# Designing a minibinder against an Acinetobacter Imm48 family immunity protein

The target is an Imm48 family immunity protein from Acinetobacter.

Target sequence: MSDLLIYRENNILIVNEILELLNIDLSDTSELERQVLACFAFGVLYATGKEKGFEPAQIHALSIVNLQDSFNYSVEQAADFSGFLVDVASDEKLHKFMNAIIHCGINGYYQLNNRNYIALTENIRNILSEIKKG

Starting binder sequence: MITLKDYVKELKKKAVANNATAEEILELAAEIMDENPDLPEAAKPFWPAYDKKISMSEEEFEEKKREVLG

Predicted starting complex, target first:
């Protein structure tokens, strides 16, 4: 339990760092933009959790908590969205675009570790810019 | 033996029914895992996407994004 609580706090810090690097205030985002950011964050936190040795079940529970902590989803919304993200991560056919975003988030873990903040933020900015055009 | 999907459904059901706080969600997850000690192995097939070598260059990311958005 204490390891999960420490990781919960670390997840909040990681998401805040990403949002600060992007200069994004979540109160100014559309729901689609929030879903993209949450989807990317899921990929980052999934890779981080796996590297720290957490089981898939633990990573899912922490994802629900982070969706509430960082993105202000209700418990039901967070549980539904995390469950969907878990499904999409393993089955590209369910949602090809969100699967790609999750994989960019997984790669973003390595970019964050290497302090490659330019690459990390450019990928997400490009995705968010394309959503505004569409 | 339960699957990760069974676990996801059970955790949602309990968390919503109890209007669980973050700490309560983590406690509920631990309880379900304790009751189902085989769950970590049952979840192994679930992570195939991570097992792929993901060393995506910025160019590869842009190409994949364009294929999806495109």
């Amino acid at each position: 339990m204490s390891d999960l609580l420490i990781y919960r706090e670390n997840n909040i810090l990681i998401v805040n760092e990403i949002l600060e690097l992007l200069n994004i205030d979540l109160s100014d985002t559309s729901e689609l933009e929030r879903q993209v950011l949450a989807c990317f964050a899921f990929g980052v936190l999934y890779a981080t959790g796996k590297e720290k040795g957490f089981e898939p079940a633990q990573i899912h529970a922490l994802s629900i908590v982070n969706l509430q902590d960082s993105f202000n989803y209700s418990v039901e919304q967070a549980a539904d969205f995390s469950g969907f993200l878990v499904d999409v991560a393993s089955d590209e056919k369910l949602h090809k675009f969100m699967n790609a975003i999750i994989h960019c988030g997984i790669n973003g873990y390595y970019q964050l570790n290497n302090r490659n903040y330019i690459a990390l933020t450019e990928n997400i900015r490009n995705i968010l810019s394309e959503i505004k055009k569409g | 033996m339960i699957t990760l999907k069974d676990y996801v459904k059970e955790l949602k059901k309990k968390a919503v029914a109890n209007n669980a706080t973050a700490e309560e969600i983590l406690e509920l997850a631990a309880e379900i895992m304790d009751e189902n000690p085989d769950l970590p192995e049952a979840a192994k097939p679930f992570w195939p996407a991570y097992d792929k070598k993901i060393s995506m260059s910025e160019e590869e990311f842009e190409e994949k994004k364009r294929e999806v958005l495109g």

All structures and binding effects described here come from computation, not measurement.

## Step 1: L11Y and Y50G

Together, L11Y and Y50G in the binder are expected to hurt badly. Originally, L11 rests against target A61 and I64, and Y50 lies across target Y46, A47, K50 and I106. The variant cannot be placed reliably, so crowding by the new tyrosine and loss of the old ring are only possible explanations. The starting design remains the reference.

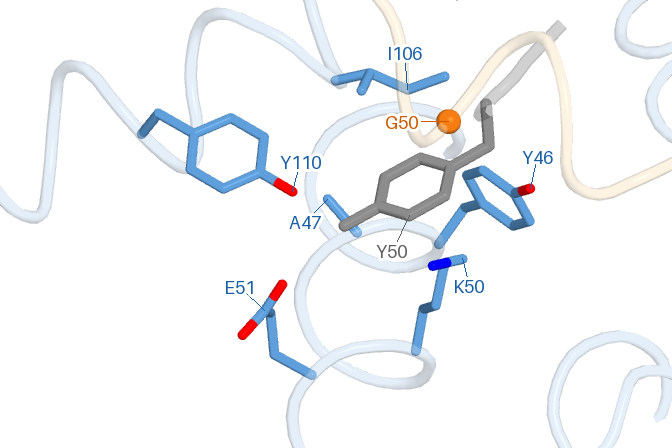
Y50G near target Y46, K50 and I106, with the old side chain gray, the new one orange and target residues blue. Only one of the repeated predictions is pictured each time, with dashes for its possible hydrogen bonds; the discussion ignores those that don't recur across predictions.

## Step 2: Y7F, A43S, K53F and K64Y

These substitutions are expected to help, and all enter the reference. Neither lysine has a steady partner, whereas F53 meets target H103 and I106, and Y64 touches target A100 and hydrogen-bonds to N99. F7 gives up a hydrogen bond to the target A57 backbone but stays against A57 and H60, while S43 keeps target P56. The added aromatic surface plausibly contributes, though no substitution is isolated.

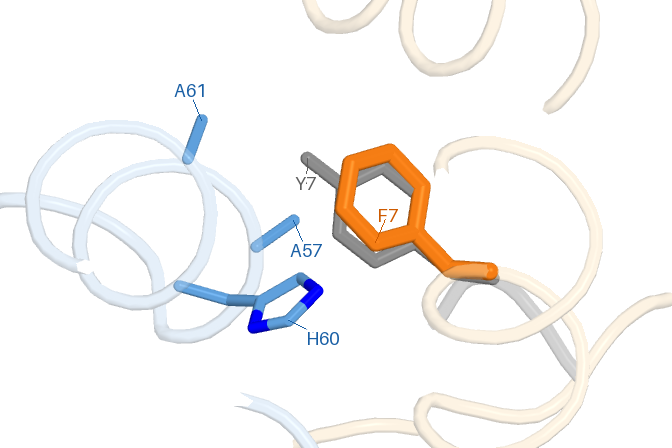
Y7F beside target A57, H60 and A61.

## Step 3: P40Q and F46M

This pair is expected to hurt. Q40 adds a hydrogen bond to target E55, but M46 loses the phenylalanine's contact with target V86, and binder K5 loses its salt bridge to target D87. A flexible methionine may fill this site less well than a ring.

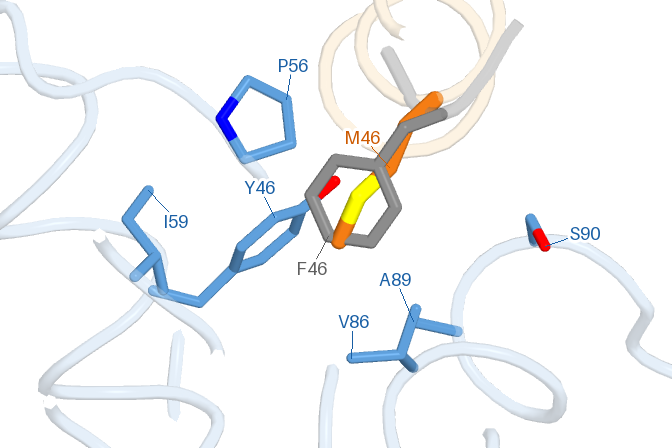
F46M among target Y46, P56, I59 and V86.

## Step 4: V8H and I54M

The expectation is that V8H and I54M help, so both are kept. V8 simply touches target H60; H8 also hydrogen-bonds to it and extends to G83. The longer M54 trades a marginal contact with target I106 for one with Y110. Better reach may outweigh the hydrogen bonds that binder F46 and Y50 lose.

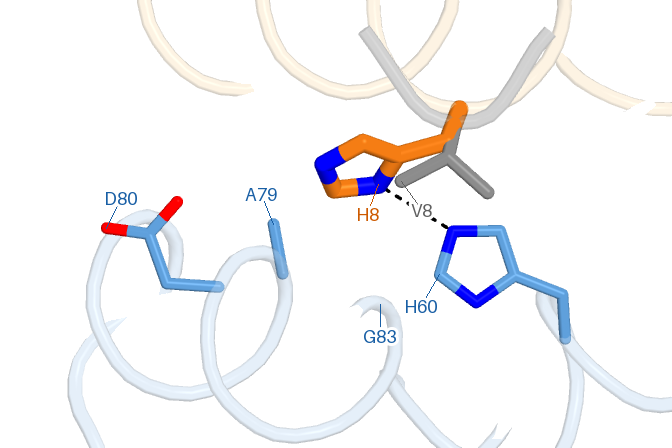
V8H near target H60, D80 and G83.

## Step 5: A49G and F53Y

Combining A49G with F53Y is expected to hurt considerably. G49 loses the alanine's contact with target S90 and may loosen the third helix. Y53 keeps target H103 but not I106. Binder W47 also shifts from target K50, P56 and I59 toward F42 and A89, suggesting a wider rearrangement.

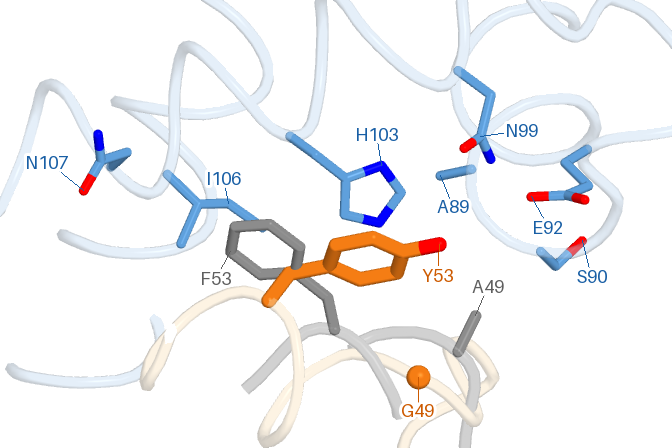
F53Y and A49G near target S90, H103 and I106.

## Step 6: I2F and P48D

I2F and P48D are expected to help, and both join the reference. Neither position holds a steady target contact before or after, so direct interactions do not explain the gain. Removing proline might relax the third helix, where binder F46 now reaches target F42 and I59 and regains a backbone hydrogen bond to target Y46.

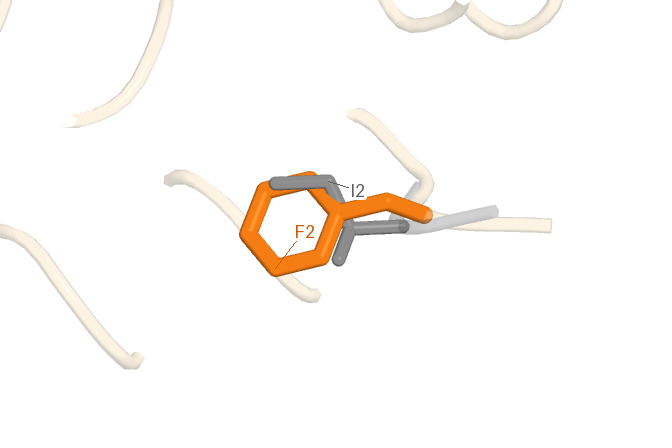
I2F, with no target residue close enough to be drawn.

## Step 7: H8V and M33Q

H8V with M33Q is expected to make little difference, and the reference stands. V8 gives up the hydrogen bond to target H60 and the contact with G83. Q33 hydrogen-bonds to target E55 and stays against A57, but loses Q58. The effects may cancel, or both may be small.

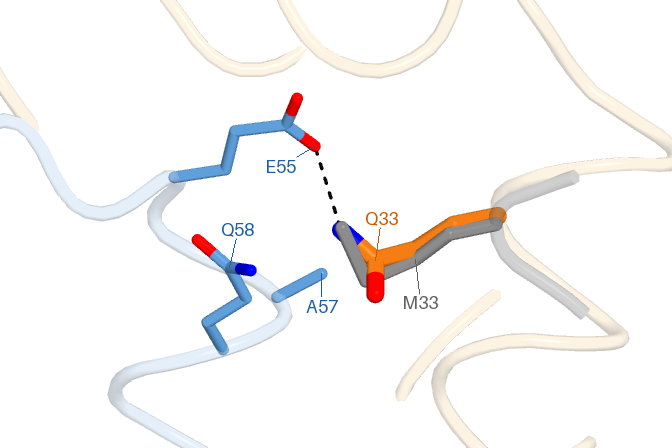
M33Q beside target E55, A57 and Q58.

## Step 8: W47K and F53Y

This combination is expected to hurt severely. The W47 indole spans target Y46, G49, K50, P56 and I59, while lysine finds no steady partner. Y53 hydrogen-bonds to target N99 and H103 but leaves I106. Losing the broad tryptophan surface is a likely cost, although the substitutions are not separated.

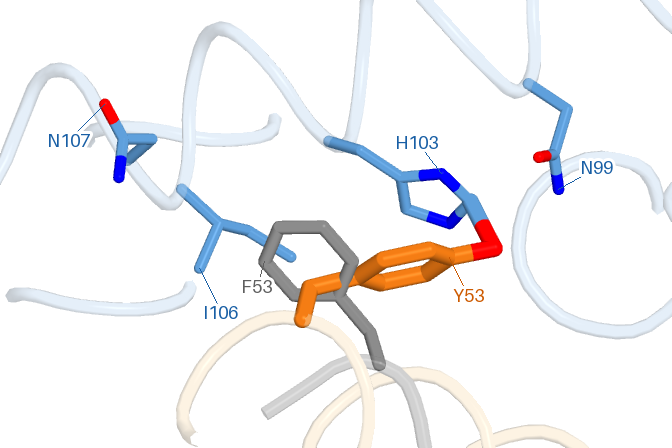
F53Y near target N99, H103 and I106.

## Step 9: F46Y and V68I

Although conservative, F46Y and V68I are expected to hurt. The new tyrosine loses the phenylalanine's contacts with target F42 and I59, perhaps because its hydroxyl fits poorly in this nonpolar recess. I68 adds target A100 to its neighbors K96 and F97, apparently without compensating.

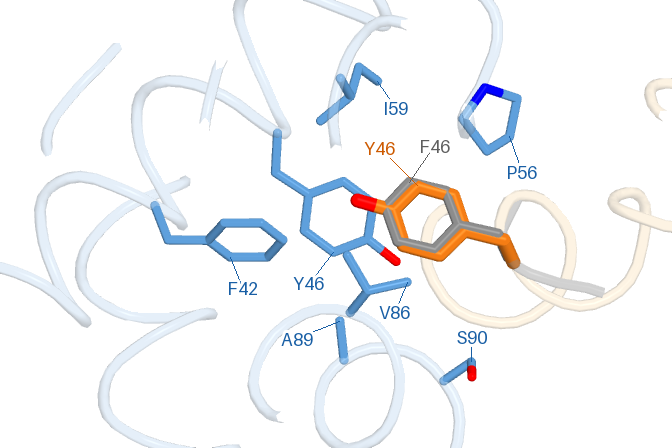
F46Y among target F42, Y46, I59 and V86.

## Step 10: K12V and K65G

K12V and K65G are expected to hurt a great deal. Valine keeps target A79 but loses E76 and the salt bridge to D80, an acidic patch well suited to lysine. G65 gives up target C104 and may destabilize the fourth helix.

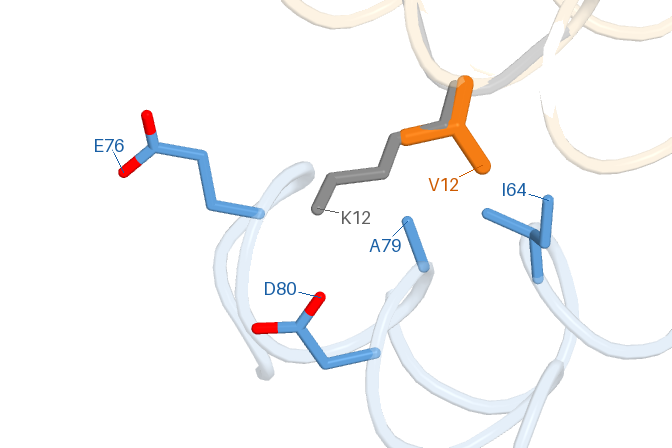
K12V facing target E76, A79 and D80.

## Step 11: F7Y and F53Y

Adding hydroxyls through F7Y and F53Y is expected to hurt. Both rings keep their neighbors. Y7 also hydrogen-bonds to the target A57 backbone, and Y53 to target N107 and the H103 backbone. The contacts do not explain the decline, though such bonds may not repay the cost of taking hydroxyls out of water.

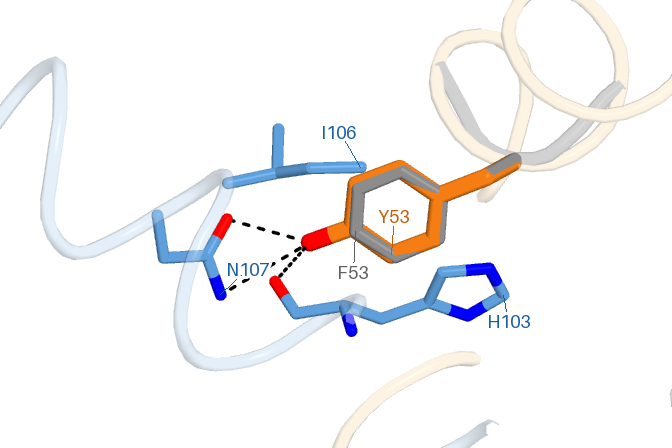
F53Y beside target H103, I106 and N107.

## Step 12: D51S and K65N

The prediction is that D51S and K65N hurt. Serine cannot retain the aspartate's salt bridge to target K50, and N65 only grazes target A100 and C104, whereas lysine rests against C104. Lost charge pairing and shorter reach could both matter.

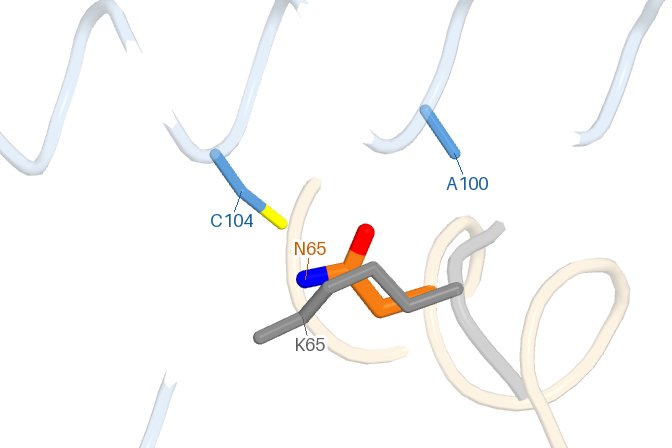
K65N near target A100 and C104.

## Step 13: L26E and S43I

L26E with S43I is expected to hurt markedly. L26 sits among target M1, L4, A61, L62 and V65; glutamate keeps only L4 and hydrogen-bonds to target S2. I43 still touches target P56. A carboxylate in so hydrophobic a site seems the likelier problem.

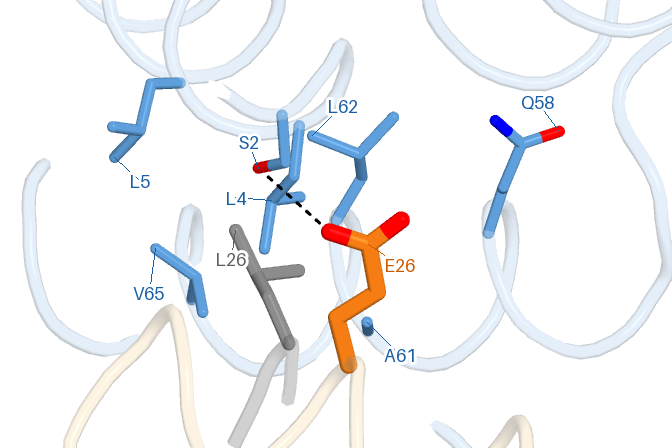
L26E near target S2, L4, A61, L62 and V65.

## Step 14: H8Y and V16I

These two are expected to hurt. Y8 adds contacts with target A79 and D80, exchanging the hydrogen bond to H60 for one to D80. I16 touches target E76, as valine does. The contacts offer no clear reason for the decline.

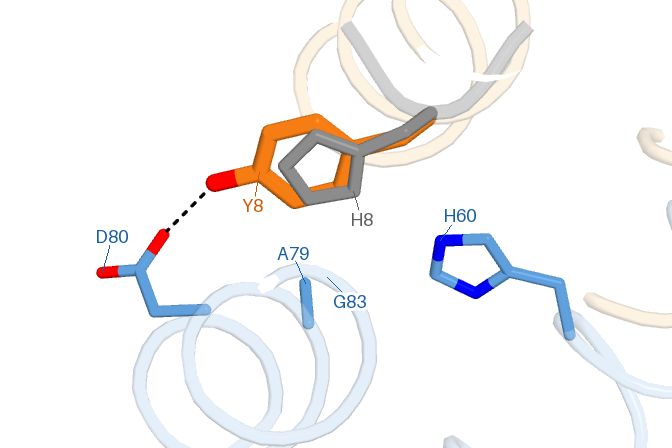
H8Y among target H60, A79, D80 and G83.

## Step 15: F7Y, A15V, P40S and F53Y

As a set, these substitutions are expected to hurt. The tyrosines repeat their step 11 hydrogen bonds, V15 firms up a marginal contact with target V75, and S40 replaces proline's packing against target E55 with a hydrogen bond. Again, extra polar contacts do not bring a better prediction.

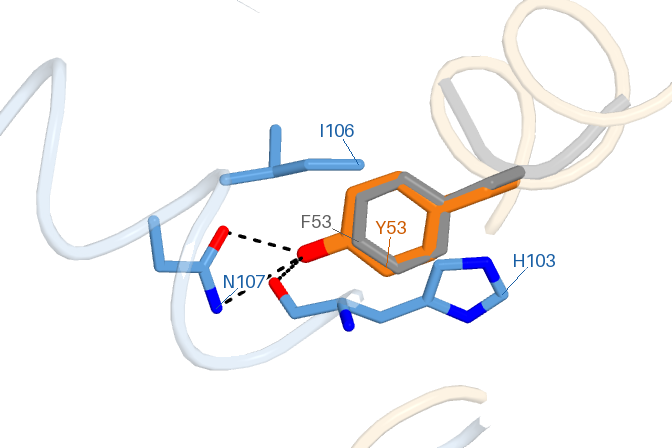
F53Y alongside target H103, I106 and N107.

## Step 16: F7S, Y50V, F53H and F61Y

This group is expected to hurt heavily. S7 loses target H60 and scarcely reaches A57. V50 keeps only target Y46, and H53 keeps target H103 without I106. Y61 trades target H103 for N107 and a hydrogen bond to N123. Shrinking several aromatic side chains probably strips away too much contact surface.

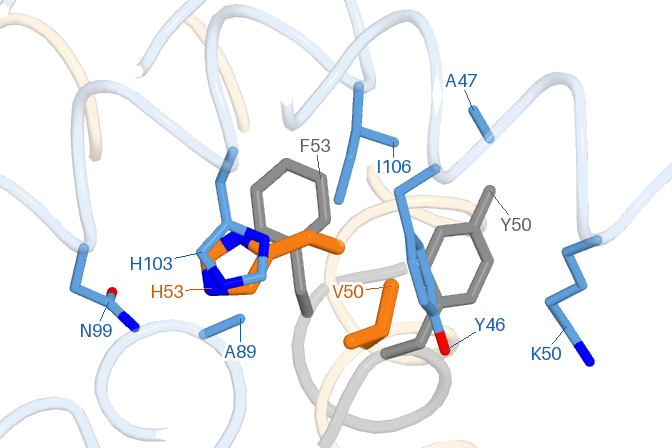
Y50V and F53H near target Y46, K50, H103 and I106.

## Step 17: K5R, K12L, A30I and Y50R

Taken together, these are expected to hurt. R5 preserves the salt bridge to target D87, and I30 settles against target M1 and L4. L12, however, loses the salt bridge to target D80. R50 hydrogen-bonds to target Y110 and the Y46 and A47 backbone but leaves I106, and its charge beside target K50 may be unfavorable.

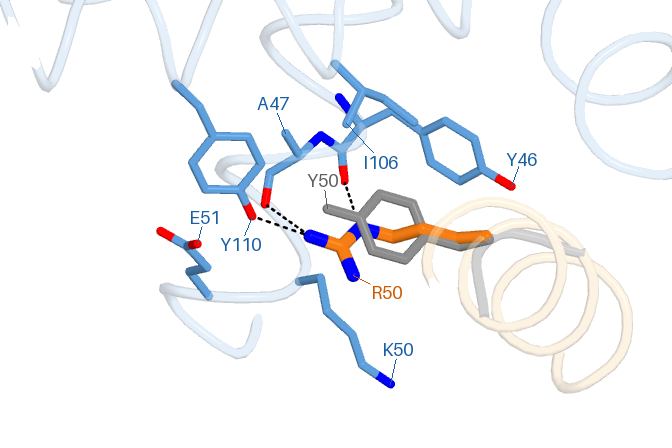
Y50R near target Y46, A47, K50, I106 and Y110.

## The final design

The best design is the reference from step 6, carrying I2F, Y7F, V8H, A43S, P48D, K53F, I54M and K64Y. It is predicted to bind far better than the start, with a confidently modelled interface.

Final binder sequence: MFTLKDFHKELKKKAVANNATAEEILELAAEIMDENPDLPEASKPFWDAYDKFMSMSEEEFEEYKREVLG

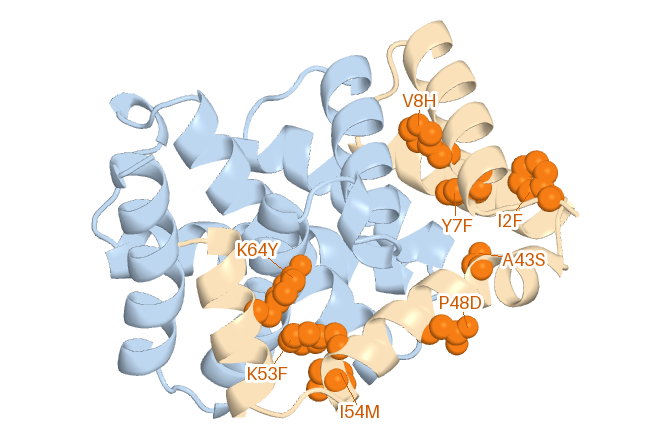
The final complex, with the target pale blue, the binder pale orange and side chains that differ from the start as orange spheres.

## What this target wants

Because substitutions always come in groups, preferences at single positions are inferences. The predictions favor an aromatic third helix in the binder: F46 reaching target F42, I59 and V86, W47 over target Y46 and P56, and Y50 and F53 against target I106. They also favor binder F7 by target A57 and H60, and aliphatic L11 and L26 on the nonpolar surface around target A61. Binder H8, M54 and Y64 extend the interface in improved designs, though histidine appears replaceable.

The favored designs pair binder K5, K12 and D51 with target D87, D80 and K50, respectively, and keep the long K65 against target C104.

The predictions argue against shrinking the central aromatics, putting charge at binder positions 26, 47 or 50, removing salt bridges and introducing glycine into helices. Every variant that turns binder F7, F46 or F53 into tyrosine fares worse, so an extra hydrogen bond is not in itself a reason to expect tighter binding.